The target is an LPP20-like lipoprotein domain from an alphaproteobacterium. Its site is a largely helical surface where basic side chains surround aromatic and aliphatic ones, and the binder is a 66-residue, two-helix miniprotein.

Target sequence: MLSMMNGDRPATKDMAAVEAALDFTQAAQVEVPTITATGYAAVSAQPARSQTEKRLMAIRAARLSAYRDLTEQIHGMKISAQTTVIDAVVQNDSLRGQVKGVVRGARTVRINPMGSDTYEVVLEIDRDSIRRILSAARGA

Starting binder: SKLEKFEKRLKDAIKELKKAIKEDKKLEEKGDSSDEELEEALQEIIIIKILIAIYKFKIEQLKNNQ

The two are predicted to dock like this:
């Protein structure tokens, strides 16, 4: 798992990759809680004529609502020592770009119809993905 | 010093967060912004809040190790 998150540059990480593979089953990975956010929107509230257009608009509105919830879920978030990604922060001028990549990679986990008029959208950002990206860059 | 470097980065990120929140409000009040524009504005707020959390952690680490 650890090596699969870093793409296709194995040559410069041969020693780390070997150690990670050997420790692969022994790594007591500290589970990093995922950050999830939920948004809701009513189909009947959407400014469209067709029911199909209203449903599509409601899903988009629920997604925006979930992004707003996500901004609140991460407000004041603390990075714990167990995530230990921070040593790379000192030396990595590309940190903003890597964080941006994780945030833009946030995925829609669920799109749920809720009763007859509401959609629920759930988004997820994985703190472990942040940890792995920064750990892979920590020599920089 | 490293501590001063990260304290400056934190101060700058807080200024950027205020600007990002104002931009999000402006796009929402405009009423004709695309879904992509609105999502990008919210993503920017999220990115900056994560950076702030990272900088705060590093500052605390450096203070505890000095």

The structures and outcomes here all reflect how a predictive model sees the interface, and none comes from the lab. Initially, the binder's second helix lies along target Tyr67, Thr71, Ile74, Val99 and Val103, with salt bridges to the surrounding target Arg60, Arg63, Asp87 and Arg96. Each mutant is built on and compared with the incumbent, the best design so far.

R9D/I50Y/K58F is predicted to weaken binding severely and gives no reliable pose. Binder Ile50 sat against target Ile74, Met77 and Val99, where a tyrosine hydroxyl may lack a partner. Phenylalanine at 58 also cannot keep the salt bridge to target Asp87.

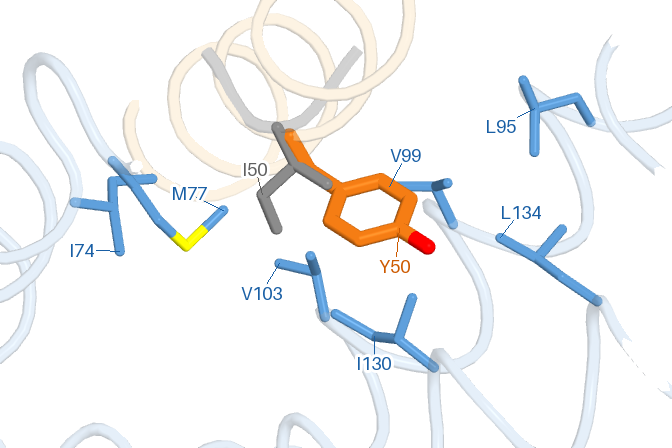
I50Y laid onto the earlier pose near target Ile74, Met77 and Val99, with the old side chain gray, the new one orange and target residues blue. Dashes in these pictures mark polar contacts in a single prediction; the text goes by what most predictions agree on, which may be fewer bonds.

F6L/L38E/I48V is predicted to be neutral. In the first helix, binder Leu6 still meets target Val90. In the second, Glu38 still rests on target Leu64 and Val48 only grazes target Arg96, so little changes.

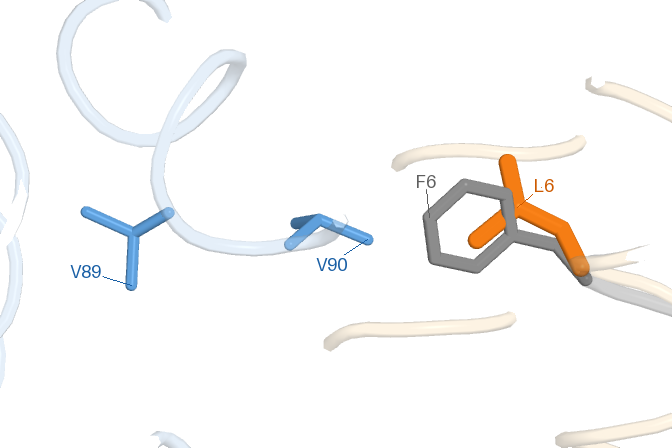
F6L beside target Val89 and Val90.

K2N/A53F ranks worse. Binder Phe53 meets the same target Met77 and Ile79 as the alanine, but binder Ile50 loses Met77, suggesting that the ring crowds its neighbors. Asn2 gives up only a glancing contact with target Gln91.

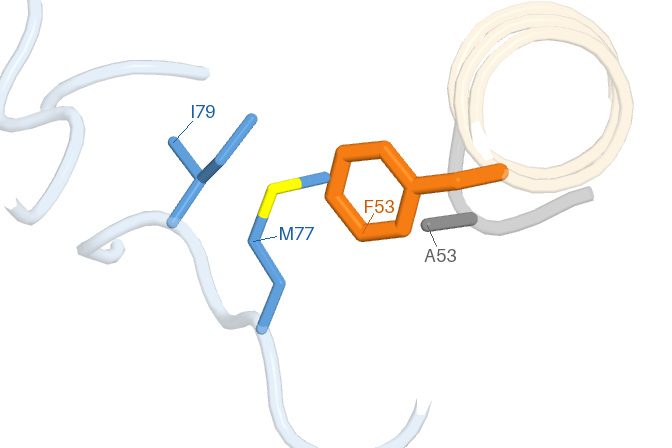
A53F with target Met77 and Ile79.

I47T/I50M/K58Q comes out level in the prediction. Binder Met50 keeps the isoleucine's partners and reaches target Ile130, while the smaller Thr47 loses target Val103. Gln58 trades the bridge to target Asp87 for contact with target Val85. Gains and losses may cancel.

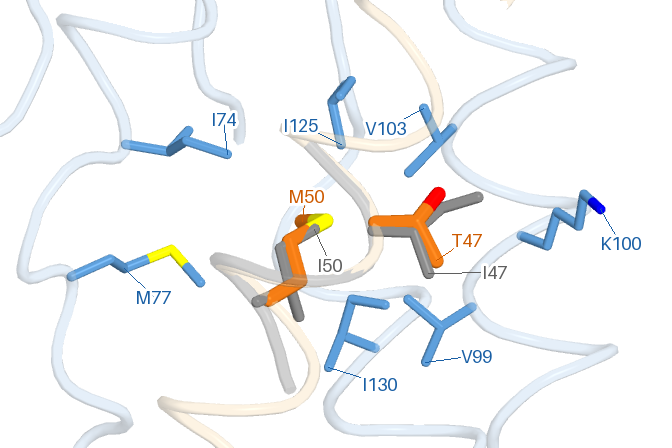
I50M and I47T among target Ile74, Met77, Val99, Val103 and Ile130.

E28I/E40S is predicted to diminish binding. Binder Glu28, on the first helix, paired with target Arg68, and the isoleucine finds no lasting contact in exchange, a plausible cost. Position 40 has no stable partner before or after.

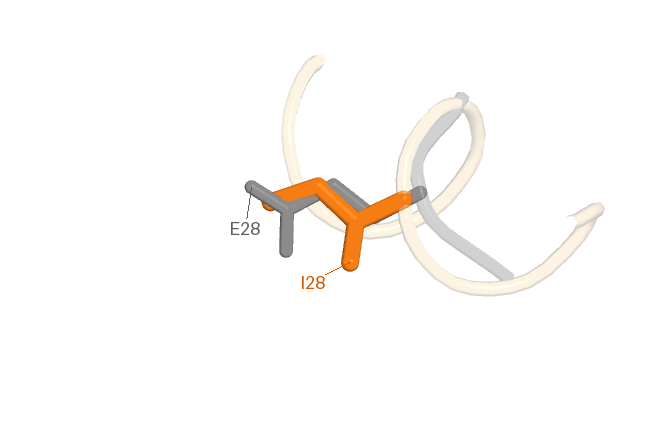
E28I, with the old binder laid onto the new pose and no target residue close enough to draw.

A53F/Y55K comes out far behind in the prediction, with no dependable pose. Both mutants carrying Phe53 have now fallen back, consistent with limited room by target Met77 and Ile79. Binder Tyr55 only brushed target Leu95, so its contacts do not explain the steeper drop.

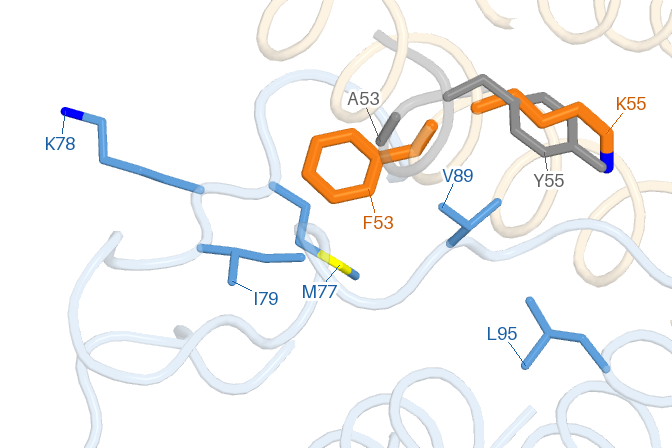
A53F and Y55K near target Met77, Ile79 and Leu95.

I46W/I50Y is predicted to be strongly deleterious, and the complex cannot be placed with confidence. Binder Ile46 fitted among target Leu70, Thr71, Ile74 and Val103. Tryptophan there and tyrosine a turn away probably overfill the center of the interface.

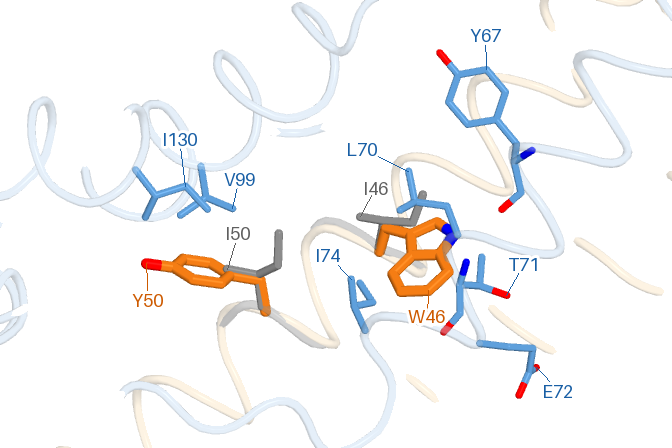
I46W and I50Y laid onto the earlier pose near target Tyr67, Leu70, Thr71, Ile74 and Val99.

E28L/I50F is predicted to strengthen binding and becomes the incumbent. The pose shifts: binder Phe50 keeps target Ile74 and Val99, leaves Met77, and adds Thr71 and Val102, a mostly nonpolar setting suited to a plain aromatic ring. Binder Leu28 gives up the bridge to target Arg68 but, unlike Ile28, finds a new contact on target Arg60, which now pairs with binder Asp24. Either mutation could be responsible.

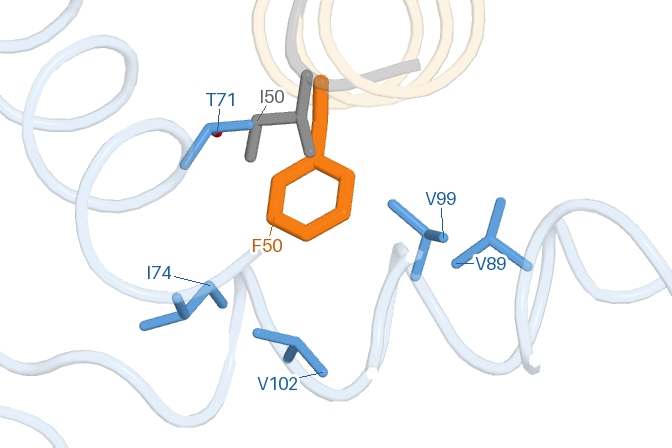
I50F with target Thr71, Ile74, Val99 and Val102, the old binder laid onto the new pose.

K2E/Q43I/I46A ranks far worse. Binder Ile43 lies on target Tyr67, Val103 and Arg104, where glutamine merely grazed Arg104, but Ala46 keeps only Tyr67 and lets go of Val103. Position 2 has no stable contact either way. The binder moves, separating its Leu42, Glu44 and Phe50 from target Leu64, Arg96 and Ile74, respectively, which may outweigh the gain.

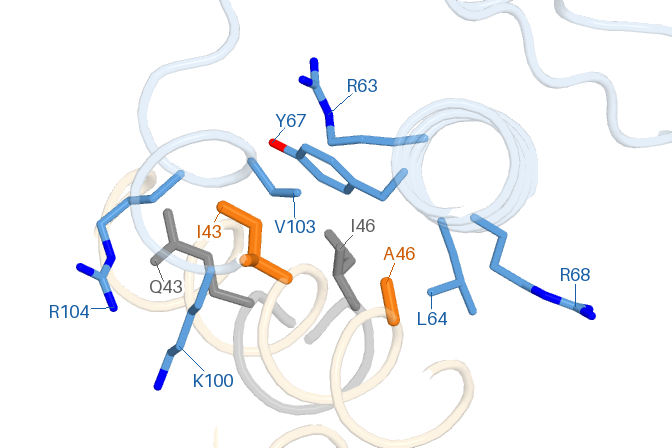
I46A and Q43I near target Tyr67, Arg68, Val103 and Arg104.

Q43I/I46A/K49E is predicted to boost binding, and all three mutations are carried forward. In another shifted pose, binder Ile43 again covers target Tyr67, Val103 and Arg104, and Ala46 meets target Tyr67 and Arg68. Binder Lys49 only skimmed target Leu64, whereas Glu49 forms a salt bridge with Arg68. The previous mutant shared Q43I/I46A, so the difference lies in adding K49E, omitting K2E, or both. The new bridge is the likelier explanation.

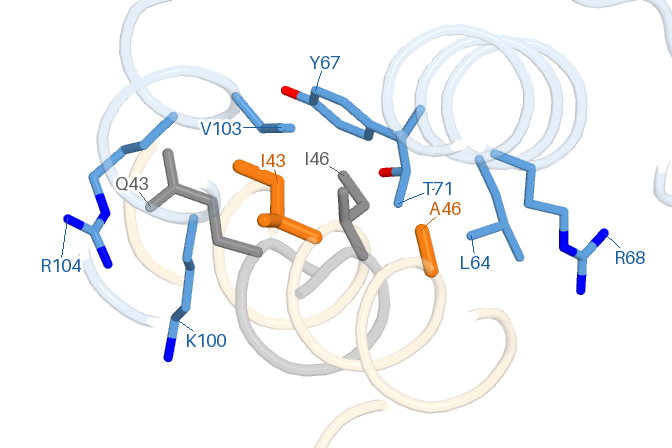
I46A and Q43I with target Tyr67, Arg68, Thr71, Val103 and Arg104.

R9Y/L42D/I43N is predicted to weaken binding sharply. Binder Leu42 spanned target Arg60, Arg63, Leu64 and Tyr67, but aspartate retains only Arg60. Binder Asn43 hydrogen-bonds to Arg63 yet leaves Tyr67, and Tyr9 loses the arginine's hydrogen bond to the target Val90 backbone. The pose moves too. Even among arginines, this patch seems to need nonpolar cover.

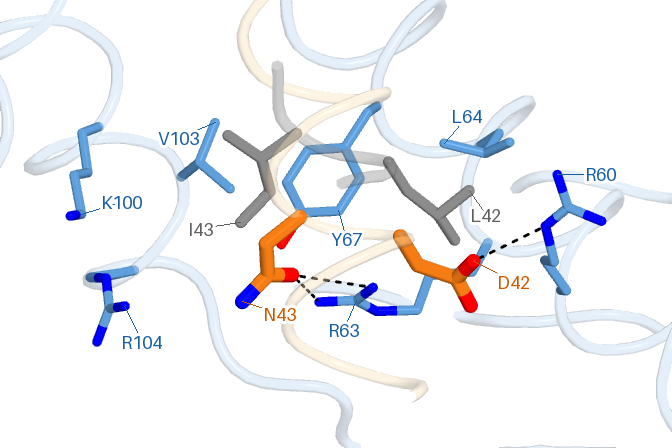
L42D and I43N near target Arg60, Arg63, Leu64 and Tyr67.

I47T/A53V ranks about the same, leaving the incumbent in place. Binder Thr47 keeps target Lys100 and adds Val99, while Val53 reaches target Thr71 where alanine had no lasting contact. The accompanying shift breaks the bridge from binder Glu40 to Lys100, perhaps offsetting these gains.

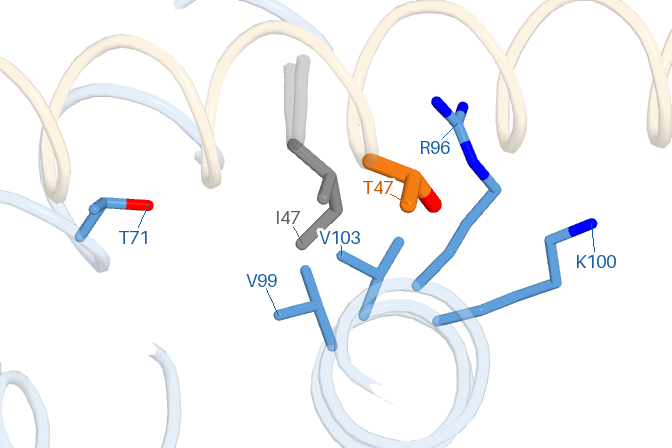
I47T with target Val99, Lys100 and Val103.

F57L/K58E comes out behind in the prediction. Binder Leu57 newly brushes target Ile86, and Glu58 rests on target Val90, whereas the lysine grazed target Asp87. An acid near that aspartate may be unfavorable, and binder Phe50 also loses target Glu72 and Ile86.

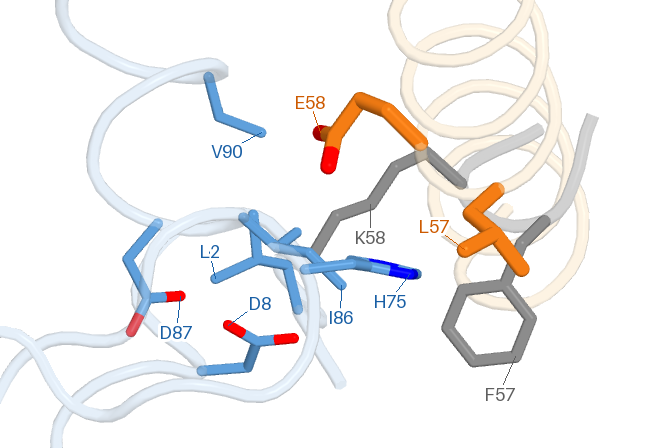
F57L and K58E near target His75, Ile86, Asp87 and Val90.

E39F/E49W/F50L is predicted to be highly deleterious, with no trustworthy pose. It removes the acids that paired with target Arg63 and Arg68, along with the ring that lay on target Thr71, Glu72, His75 and Ile86. Any of these losses could matter.

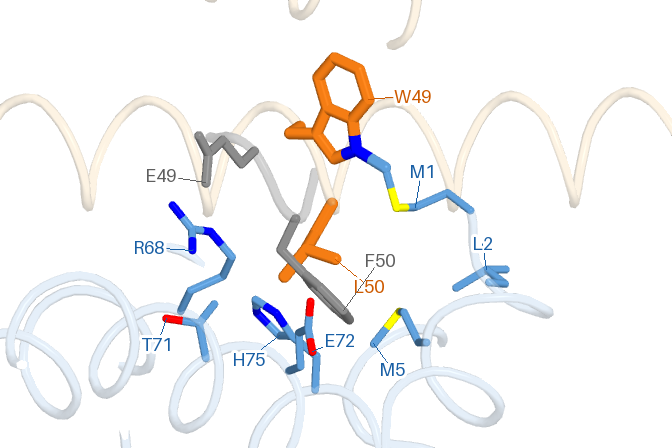
F50L and E49W near target Arg68, Thr71, Glu72 and His75.

E16R/A46G ranks much worse and also lacks a convincing pose. Binder Glu16 paired with target Arg96, which an arginine would be expected to repel. Glycine removes the methyl group that touched target Tyr67 and Arg68, and may loosen the helix.

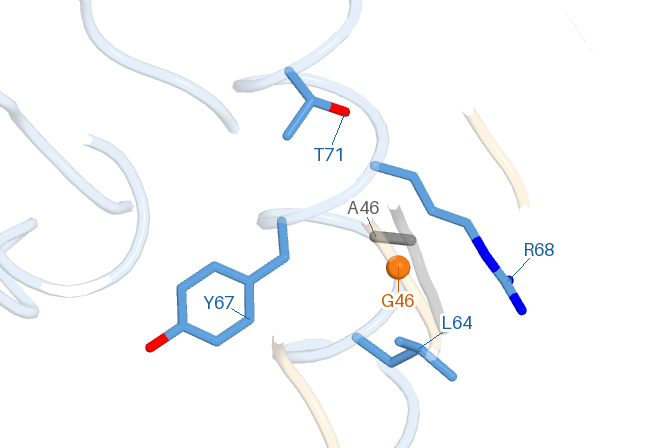
A46G beside target Leu64, Tyr67, Arg68 and Thr71.

L42F/F50Y is predicted to diminish binding greatly, leaving the pose uncertain. A ring may be too bulky for binder Leu42's seat by target Leu64 and Tyr67. At 50, the added hydroxyl may be hard to accommodate near target His75 and Ile86. Every mutant with Tyr50 has fallen far behind, though always alongside other mutations.

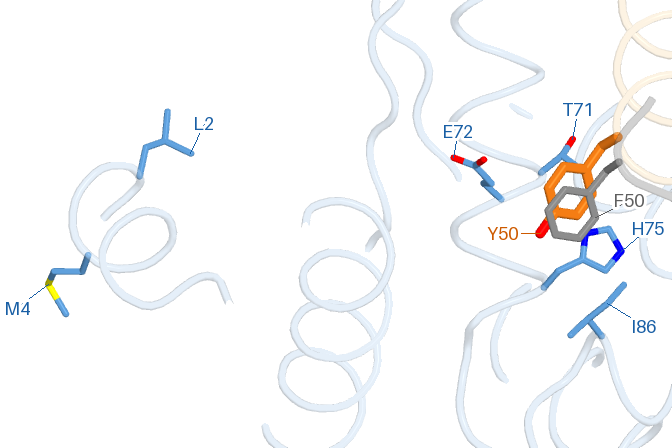
F50Y near target Thr71, Glu72, His75 and Ile86.

L38E/E44D/E49W comes out far behind in the prediction, in a shifted pose. Binder Glu38 swaps leucine's packing and backbone hydrogen bond with target Arg60 for a salt bridge, and Asp44 still pairs with target Lys100. Binder Trp49 lies against target Arg68 but cannot balance its charge. That lost bridge, shared with the other Trp49 mutant, is a plausible cause.

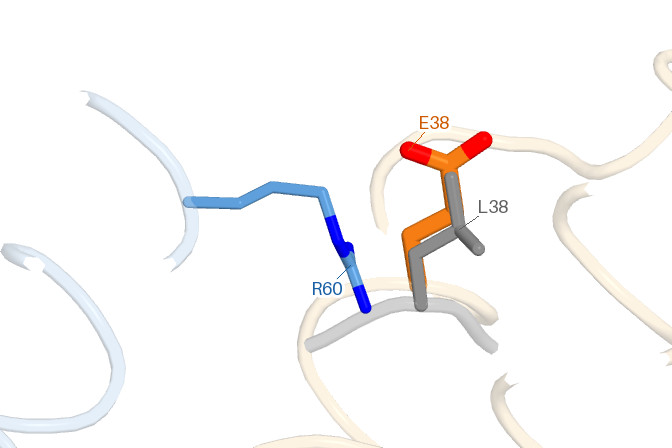
L38E beside target Arg60.

The best design overall carries E28L/Q43I/I46A/K49E/I50F. It ranks far better than the start, and its interface is predicted with confidence.

Final binder: SKLEKFEKRLKDAIKELKKAIKEDKKLLEKGDSSDEELEEALIEIAIIEFLIAIYKFKIEQLKNNQ

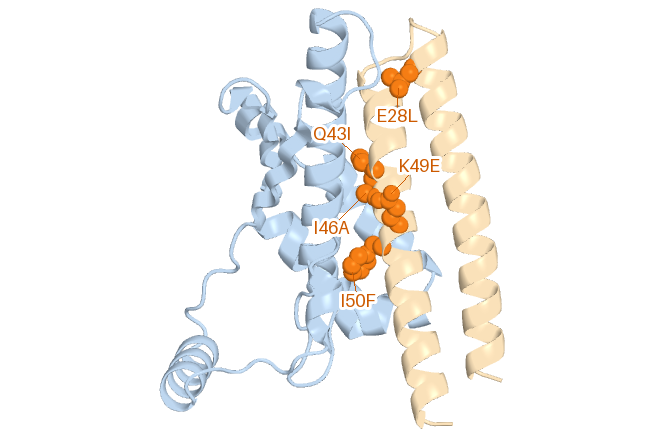
The final complex, with the target pale blue, the binder pale orange and the side chains that differ from the start as orange spheres.

Against this target, the predictions favor a nonpolar helical face bordered by acids. Binder positions 42 and 43 suit leucine and isoleucine, covering target Leu64, Tyr67 and Val103, while leucines at 28 and 38 rest on target Arg60. Position 46 suits alanine when Glu49 is present, and position 50 suits phenylalanine against target Thr71, His75 and Ile86. Threonine appears tolerable at 47.

Around this core, binder Glu16, Asp24, Glu39 and Glu49 meet target Arg96, Arg60, Arg63 and Arg68, respectively, and binder Glu40 and Glu44 meet target Lys100. The predictions disfavor losing the acids at 16, 39 or 49, making 42 and 43 polar, and placing phenylalanine at 42 or 53, tryptophan or glycine at 46, or tyrosine at 50. Since mutations were always combined, each of these preferences remains an inference.